How can a small protein grip a surface that is acidic in one part and water-repelling in another? The site considered here, on the MxaD protein of Haloactinopolyspora alba, combines a helix rich in aspartate and glutamate with loops that present proline, tryptophan and backbone groups. Binding strips water from such a surface, and polar groups that lose water generally need new partners.

Target sequence: MPHAEATATIATDADTLWRVAGDFGSVGAWHPWLTSTSTDGAEPGARRTAIAADGSQQIEQLVHIDPANRYYRYTMESTPLPVADYVAEFRIDPIDGSSCVIRWTADFRATSGQEADAVDTVQSFLAAGVEELRQRHA

Starting design, an 80-residue minibinder: MSRAERRARLRRFLERLGREFGAEPVQVSERVWRFDRGDSVIKVYRVNDDTIYVIFYDGDRIILRVFRYRDGELVEIRRR

Backbone model:
């Protein structure tokens, strides 16, 4: 089963980064590929709609959030990407009082013979977001 | 076209963009380049083997351009 992953050490404490990036509905406020995000809630079952700069739309559903341990998990409800059974986790782990590690992962199945392209696109999306957060706190 | 050929063409694309913009690209990660001219910034993203995003930031202006390989060249297919 394909797996995509992006990680970075961020030069701010975990709680500060979580306030910026831990809100399920706010990904469009910081991810450089997104022009907007909307959401119908902040609890499991809530959906977010993300509009990318190329006009594509993805609808994702929050399945778990744990603010005390600074992670959330979500699934893909609707996407133009050739993926299925998509499960992602966004996690921030503390290192010390001035730094933390972000880890953003996705596991999925490709629905076409274009598995390498699907994996590359998902990896690029996760990497772009993680790198943006690293640069903003560098 | 092979991945190596695509990467070589991307390098040439980045060089031309840097000359036009007036700043050298700095590769900040495997898939991300930044061009910094003080008040203006370009960020370039390799989205996948076929697609490149170029985002221009100038004050309140943000312009995204989407490029794809067509006939061996990176061609702009969308701008907003």

All structures here are computed, and each verdict rests on a predicted interface score rather than a measured affinity. Every candidate is made from the best design so far and compared with it.

## Candidate 1: position 43

Lys43Gly is inferior by the score. Lys43, on the binder's third strand, forms a salt bridge with the target's Glu132, and with glycine there the prediction finds no reliable binding arrangement. Glycine removes the charge and tends to loosen a strand, so either effect could be responsible.

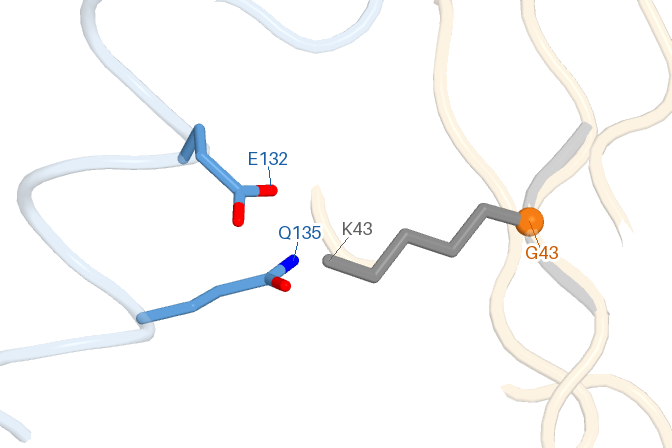
Lys43Gly, overlaid on the earlier pose near Glu132 and Gln135, with the old side chain in gray, the new one in orange and target residues in blue. In every panel, a dashed line is a polar contact in that particular model; the text goes by what most predictions agree on, which may be fewer bonds.

## Candidate 2: positions 45 and 53

Together, Tyr45Phe and Tyr53Phe give an inferior score. The binder's Tyr45, on strand 3, rests against the target's Pro32, Trp33 and Ala128. Its Tyr53, on strand 4, touches Trp33 and hydrogen-bonds to Asp54. Both rings remain but lose their hydroxyls, and the placement of the binder becomes uncertain. Neither mutation can be singled out.

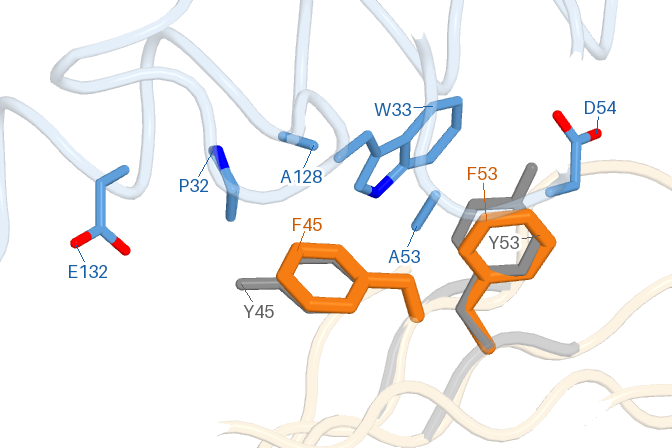
Tyr45Phe and Tyr53Phe, overlaid on the earlier pose near the target's Pro32, Trp33, Asp54 and Ala128.

## Candidate 3: positions 3 and 53

The candidate with Arg3Ala and Tyr53Leu is inferior by the score. Arg3, in the binder's helix, only grazes the target's Ala116, whereas leucine at 53 gives up both the ring beside Trp33 and the group that bonds to Asp54. No dependable complex emerges. Position 53 is the likelier cause, though the mutations are not separated.

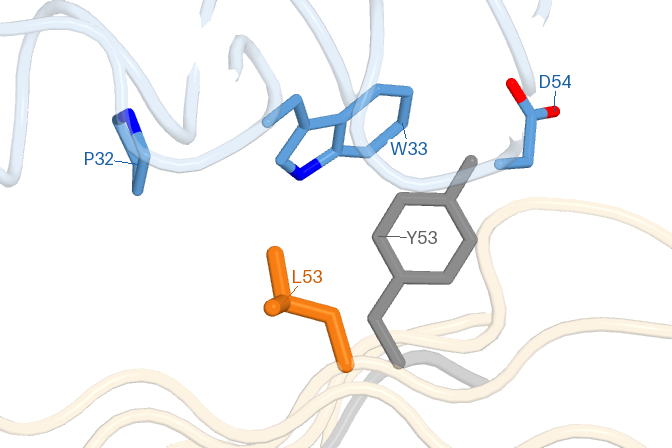
Tyr53Leu beside the target's Pro32, Trp33 and Asp54.

## Candidate 4: positions 31 and 53

By the score, Arg31Gln with Tyr53Trp is inferior. The binder's loop residue Arg31 forms a salt bridge with the target's Asp120, lies against Gln123 and hydrogen-bonds to Ser124. Glutamine cannot supply that charge, and tryptophan needs more room than tyrosine. Either could explain why the binder has no convincing position.

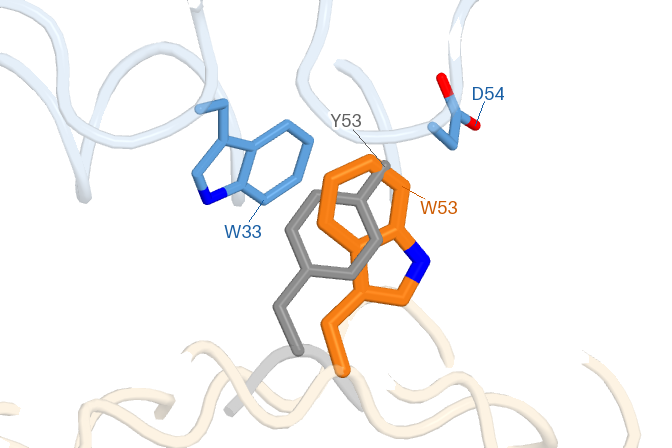
Tyr53Trp beside the target's Trp33 and Asp54.

## Candidate 5: position 49

Asp49Ser proves superior by the score. In a binder loop, Asp49 holds a negative charge close to the target's Asp117 and Asp120. Serine hydrogen-bonds to Asp117, and backbone hydrogen bonds link it to both aspartates. The gain plausibly comes from exchanging repulsion for polar pairing. Ser49 is carried forward.

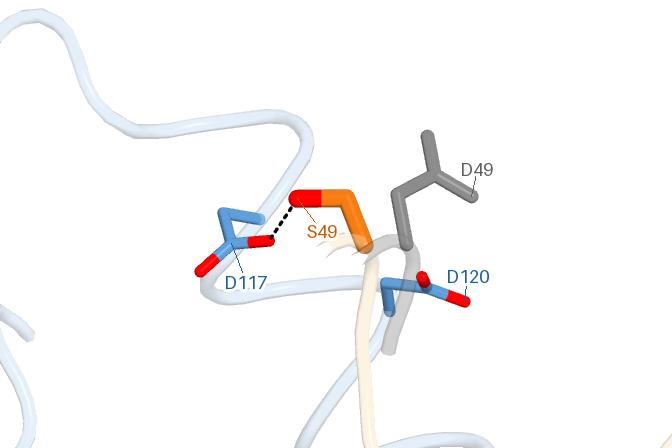
Asp49Ser near the target's Asp117 and Asp120.

## Candidate 6: positions 45 and 62

Combining Tyr45Phe and Ile62Lys yields a far superior score. Phe45 keeps the tyrosine's contacts with the target's Pro32, Trp33 and Ala128. On binder strand 5, Ile62 has no lasting partner, but lysine hydrogen-bonds to the target backbone at Pro32 and Leu34, a natural role for an amino group near carbonyl oxygens. Elsewhere, the binder's Ser29 meets Glu131 and its Tyr53 stops packing against Asp54. The new bonds suggest a role for lysine without isolating it. Both mutations are kept.

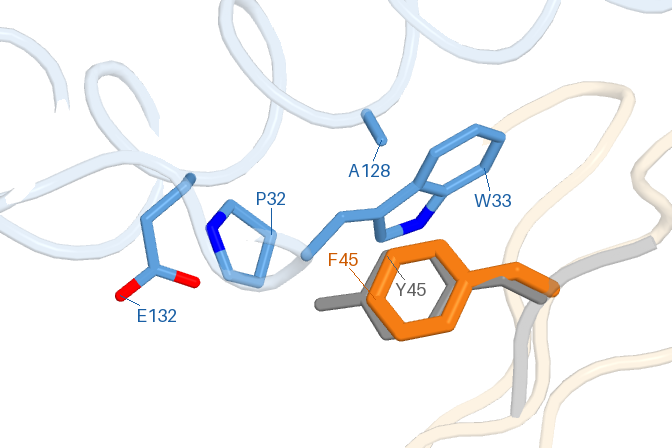
Tyr45Phe among the target's Pro32, Trp33, Ala128 and Glu132.

## Candidate 7: positions 28 and 49

Val28Gln with Ser49Asp is far inferior by the score. Val28, on the binder's first strand, leans on the target's Glu131, while Ser49 bonds to Asp117 and Asp120. The new complex cannot be modelled with confidence. Restoring an acid beside two aspartates probably hurts, in line with candidate 5, but glutamine may contribute too.

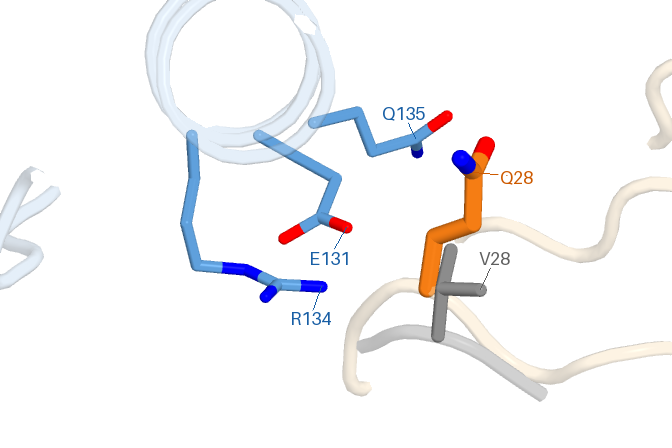
Val28Gln, overlaid on the earlier pose near the target's Glu131, Arg134 and Gln135.

## Candidate 8: positions 45 and 55

With Phe45Tyr and Ile55Phe, the design is superior by the score. The restored Tyr45 touches the same target residues as phenylalanine. On binder strand 4, Ile55 contacts the target's Pro32, whereas Phe55 lies against Trp33 and Ala53. A broad ring may cover this nonpolar patch better, although the returning hydroxyl could also matter. Both mutations go forward.

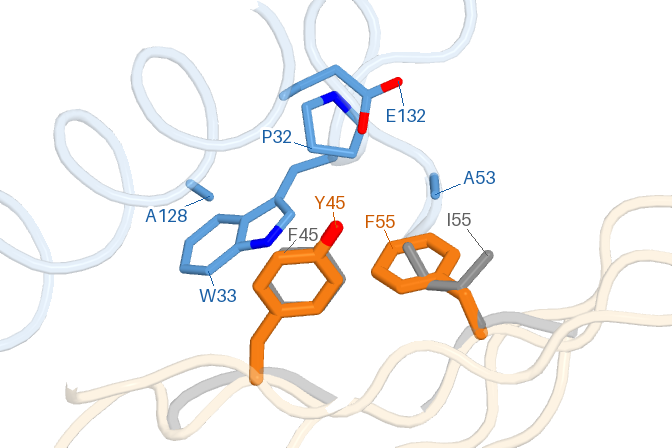
Phe45Tyr and Ile55Phe around the target's Pro32, Trp33, Ala53 and Ala128.

## Candidate 9: positions 53 and 55

The score rates Tyr53Trp with Phe55Trp far inferior. The binder's Trp53 adds the target's Ala53 and Asp54 to its contact with Trp33. Trp55 still touches Ala53 and bonds to the Pro32 backbone, but leaves Trp33. Meanwhile the binder's Lys62 loses its backbone bonds, and Leu64 parts from Asp54. Two bulky rings may crowd out their neighbors' interactions.

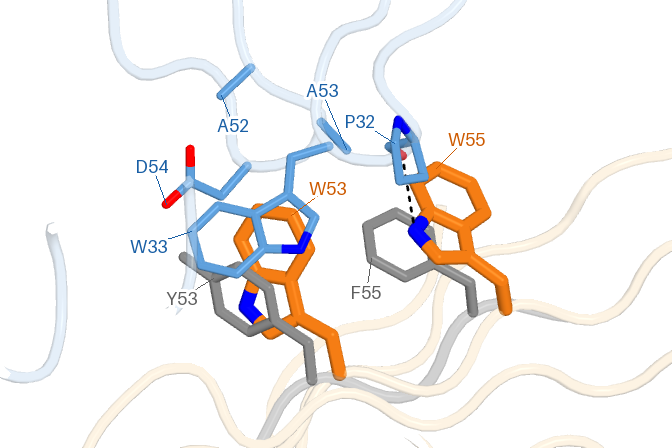
Tyr53Trp and Phe55Trp near the target's Pro32, Trp33, Ala53 and Asp54.

## Candidate 10: positions 47 and 55

Val47Ala and Phe55Glu make a far inferior candidate by the score. On binder strand 3, alanine retains valine's contact with the target's Trp33 and its backbone hydrogen bond to Ser124. Glu55 abandons Trp33 and Ala53 and brings negative charge near Glu132. Among other shifts, the binder's Lys43 gains a bond to Gln135 while Lys62 loses its bond to Leu34. The acid is the more obvious suspect, though the smaller alanine may also cost something.

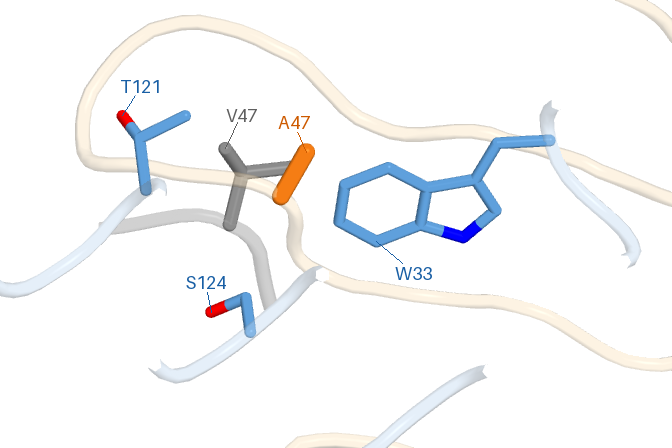
Val47Ala beside the target's Trp33, Thr121 and Ser124.

## Candidate 11: position 28

Val28Arg leaves the score essentially unchanged. The binder's arginine keeps contact with the target's Glu131, adds a salt bridge to it and reaches Gln135. It also makes a backbone hydrogen bond with Arg134, while approaching that residue's positive charge. The contacts alone do not explain the tie, and Val28 stays.

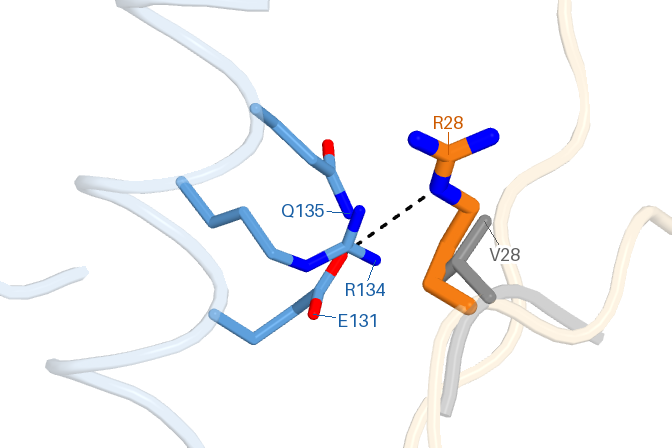
Val28Arg near the target's Glu131, Arg134 and Gln135.

## Candidate 12: position 48

Asn48Lys is far inferior by the score. Asn48, on binder strand 3, fits against the target's Asp117 and Asp120 and hydrogen-bonds to Thr121. Lysine might seem suited to these acids, yet it leaves no credible docking arrangement. A compact amide apparently fits here in a way that a long, charged chain does not.

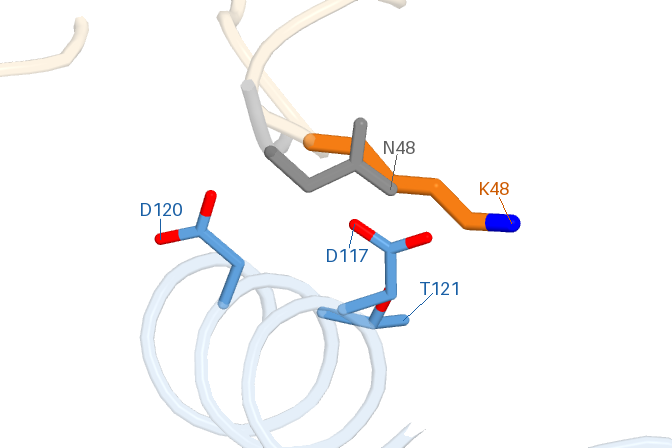
Asn48Lys near the target's Asp117, Asp120 and Thr121.

## Candidate 13: position 32

A superior score follows from Val32Ile. On binder strand 2, valine only brushes the target's Glu131, whereas isoleucine packs against it. The binder's Arg31 also gains a hydrogen bond to the Asp120 backbone. The extra carbon probably closes a small gap while preserving the branched shape that suits a strand. Ile32 is retained.

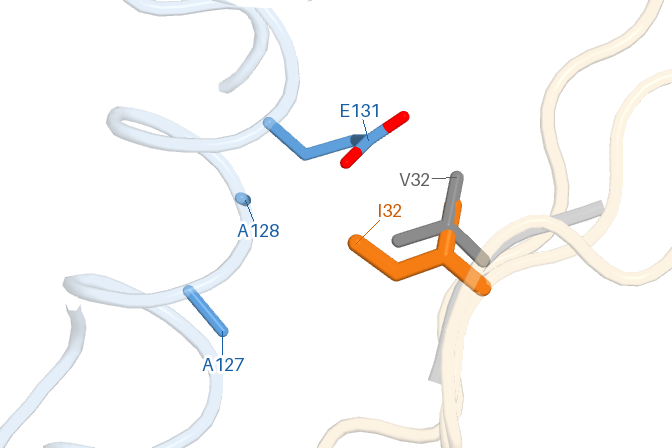
Val32Ile beside the target's Ala127, Ala128 and Glu131.

## Candidate 14: position 28

With Ile32 now in place, Val28Arg is level with the best design so far by the score. The binder's arginine again adds a salt bridge to its contact with the target's Glu131, this time with no nearby Arg134 recorded among its partners. Repulsion alone therefore seems an unlikely reason for both ties. The cost of ordering and dehydrating arginine may offset the bridge. Valine remains.

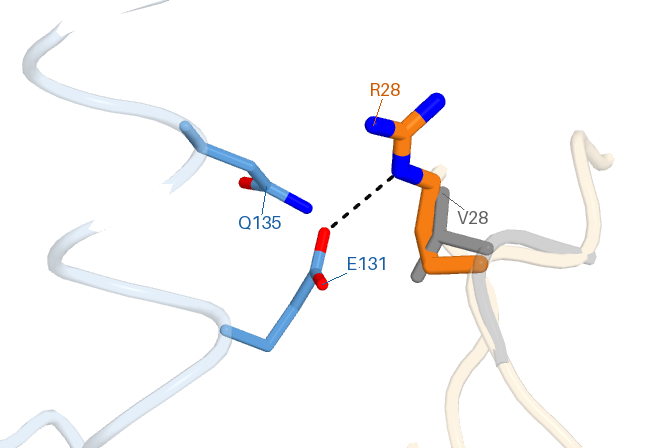
Val28Arg near the target's Glu131 and Gln135.

## Candidate 15: positions 29 and 53

Ser29Asp with Tyr53Lys scores about the same. On binder strand 1, Ser29 has no consistent partner at this stage, and aspartate merely skims the target's Ala127. Lys53 preserves contact with Trp33 and forms a salt bridge with Asp54. The binder's Arg34 gains contact with Gln135, while Arg31 loses its bond to the Asp120 backbone. In this combination, position 53 evidently manages without a ring. Neither mutation is adopted.

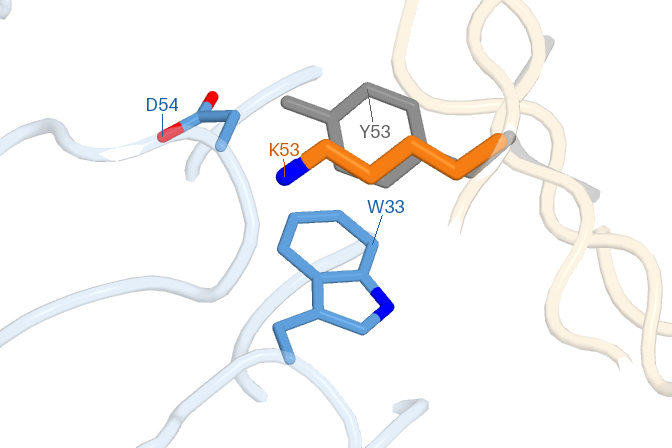
Tyr53Lys beside the target's Trp33 and Asp54.

## Candidate 16: position 62

Lys62Arg comes out inferior by the score. The binder's lysine bonds to the target backbone at Pro32 and Leu34, but arginine finds no stable partner. The binder's Leu64 also leaves Ala53 and Asp54, and Arg31 loses its Asp120 backbone bond, despite new contacts from Phe55 and Ile77. Since the charge is unchanged, lysine's compact tip probably fits better than arginine's broad, flat one. Lys62 stays.

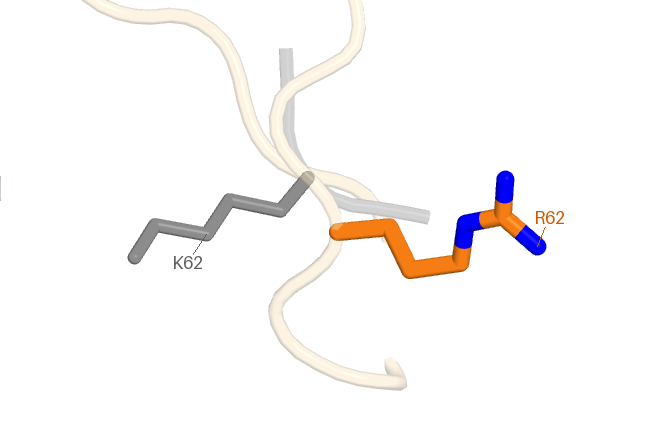
Lys62Arg, with the old binder overlaid on the new pose and no target residue close enough to be drawn.

## What the target favors

The best design overall is candidate 13, carrying Val32Ile, Asp49Ser, Ile55Phe and Ile62Lys. It is far superior to the start by the score, and its interface is predicted with confidence.

Final sequence: MSRAERRARLRRFLERLGREFGAEPVQVSERIWRFDRGDSVIKVYRVNSDTIYVFFYDGDRKILRVFRYRDGELVEIRRR

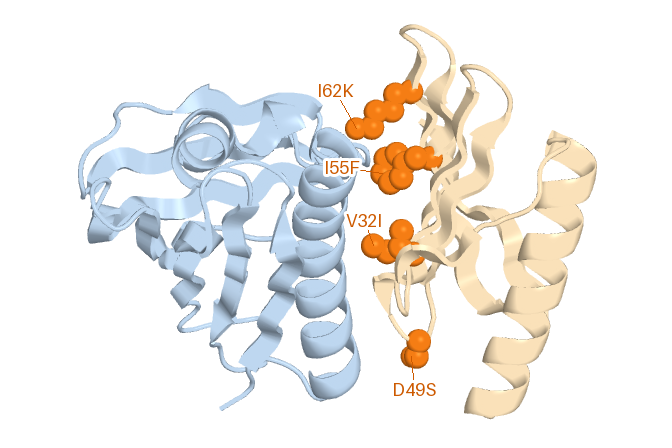
The final complex, with the target in pale blue, the binder in pale orange and side chains that differ from the start as orange spheres.

Along the target's acidic helix, the predictions favor well-placed positive charges and compact polar groups. The binder's Arg31 and Arg46 pair with Asp120, and Lys43 pairs with Glu132. Its Asn48 bonds to Thr121, Ser49 bonds to Asp117, and Ile32 supplies nonpolar packing against Glu131.

At the target's loops, the favored binder gathers Tyr45, Val47, Tyr53 and Phe55 around Trp33, with Lys62 bonding to the backbone at Pro32 and Leu34. Its Leu64, Arg78 and Arg80 engage the Ala53 and Asp54 loop, although they, like Arg46, are never varied.

The predictions disfavor aspartate at binder position 49, glycine at 43, lysine at 48 and arginine at 62. Glutamate at 55 and tryptophans at 53 and 55 also look unfavorable, on the weaker evidence of paired mutations. An extra salt bridge from position 28 brings no computed gain: even on this acidic target, positive charge appears to help only where the side chain's shape and reach suit its partner.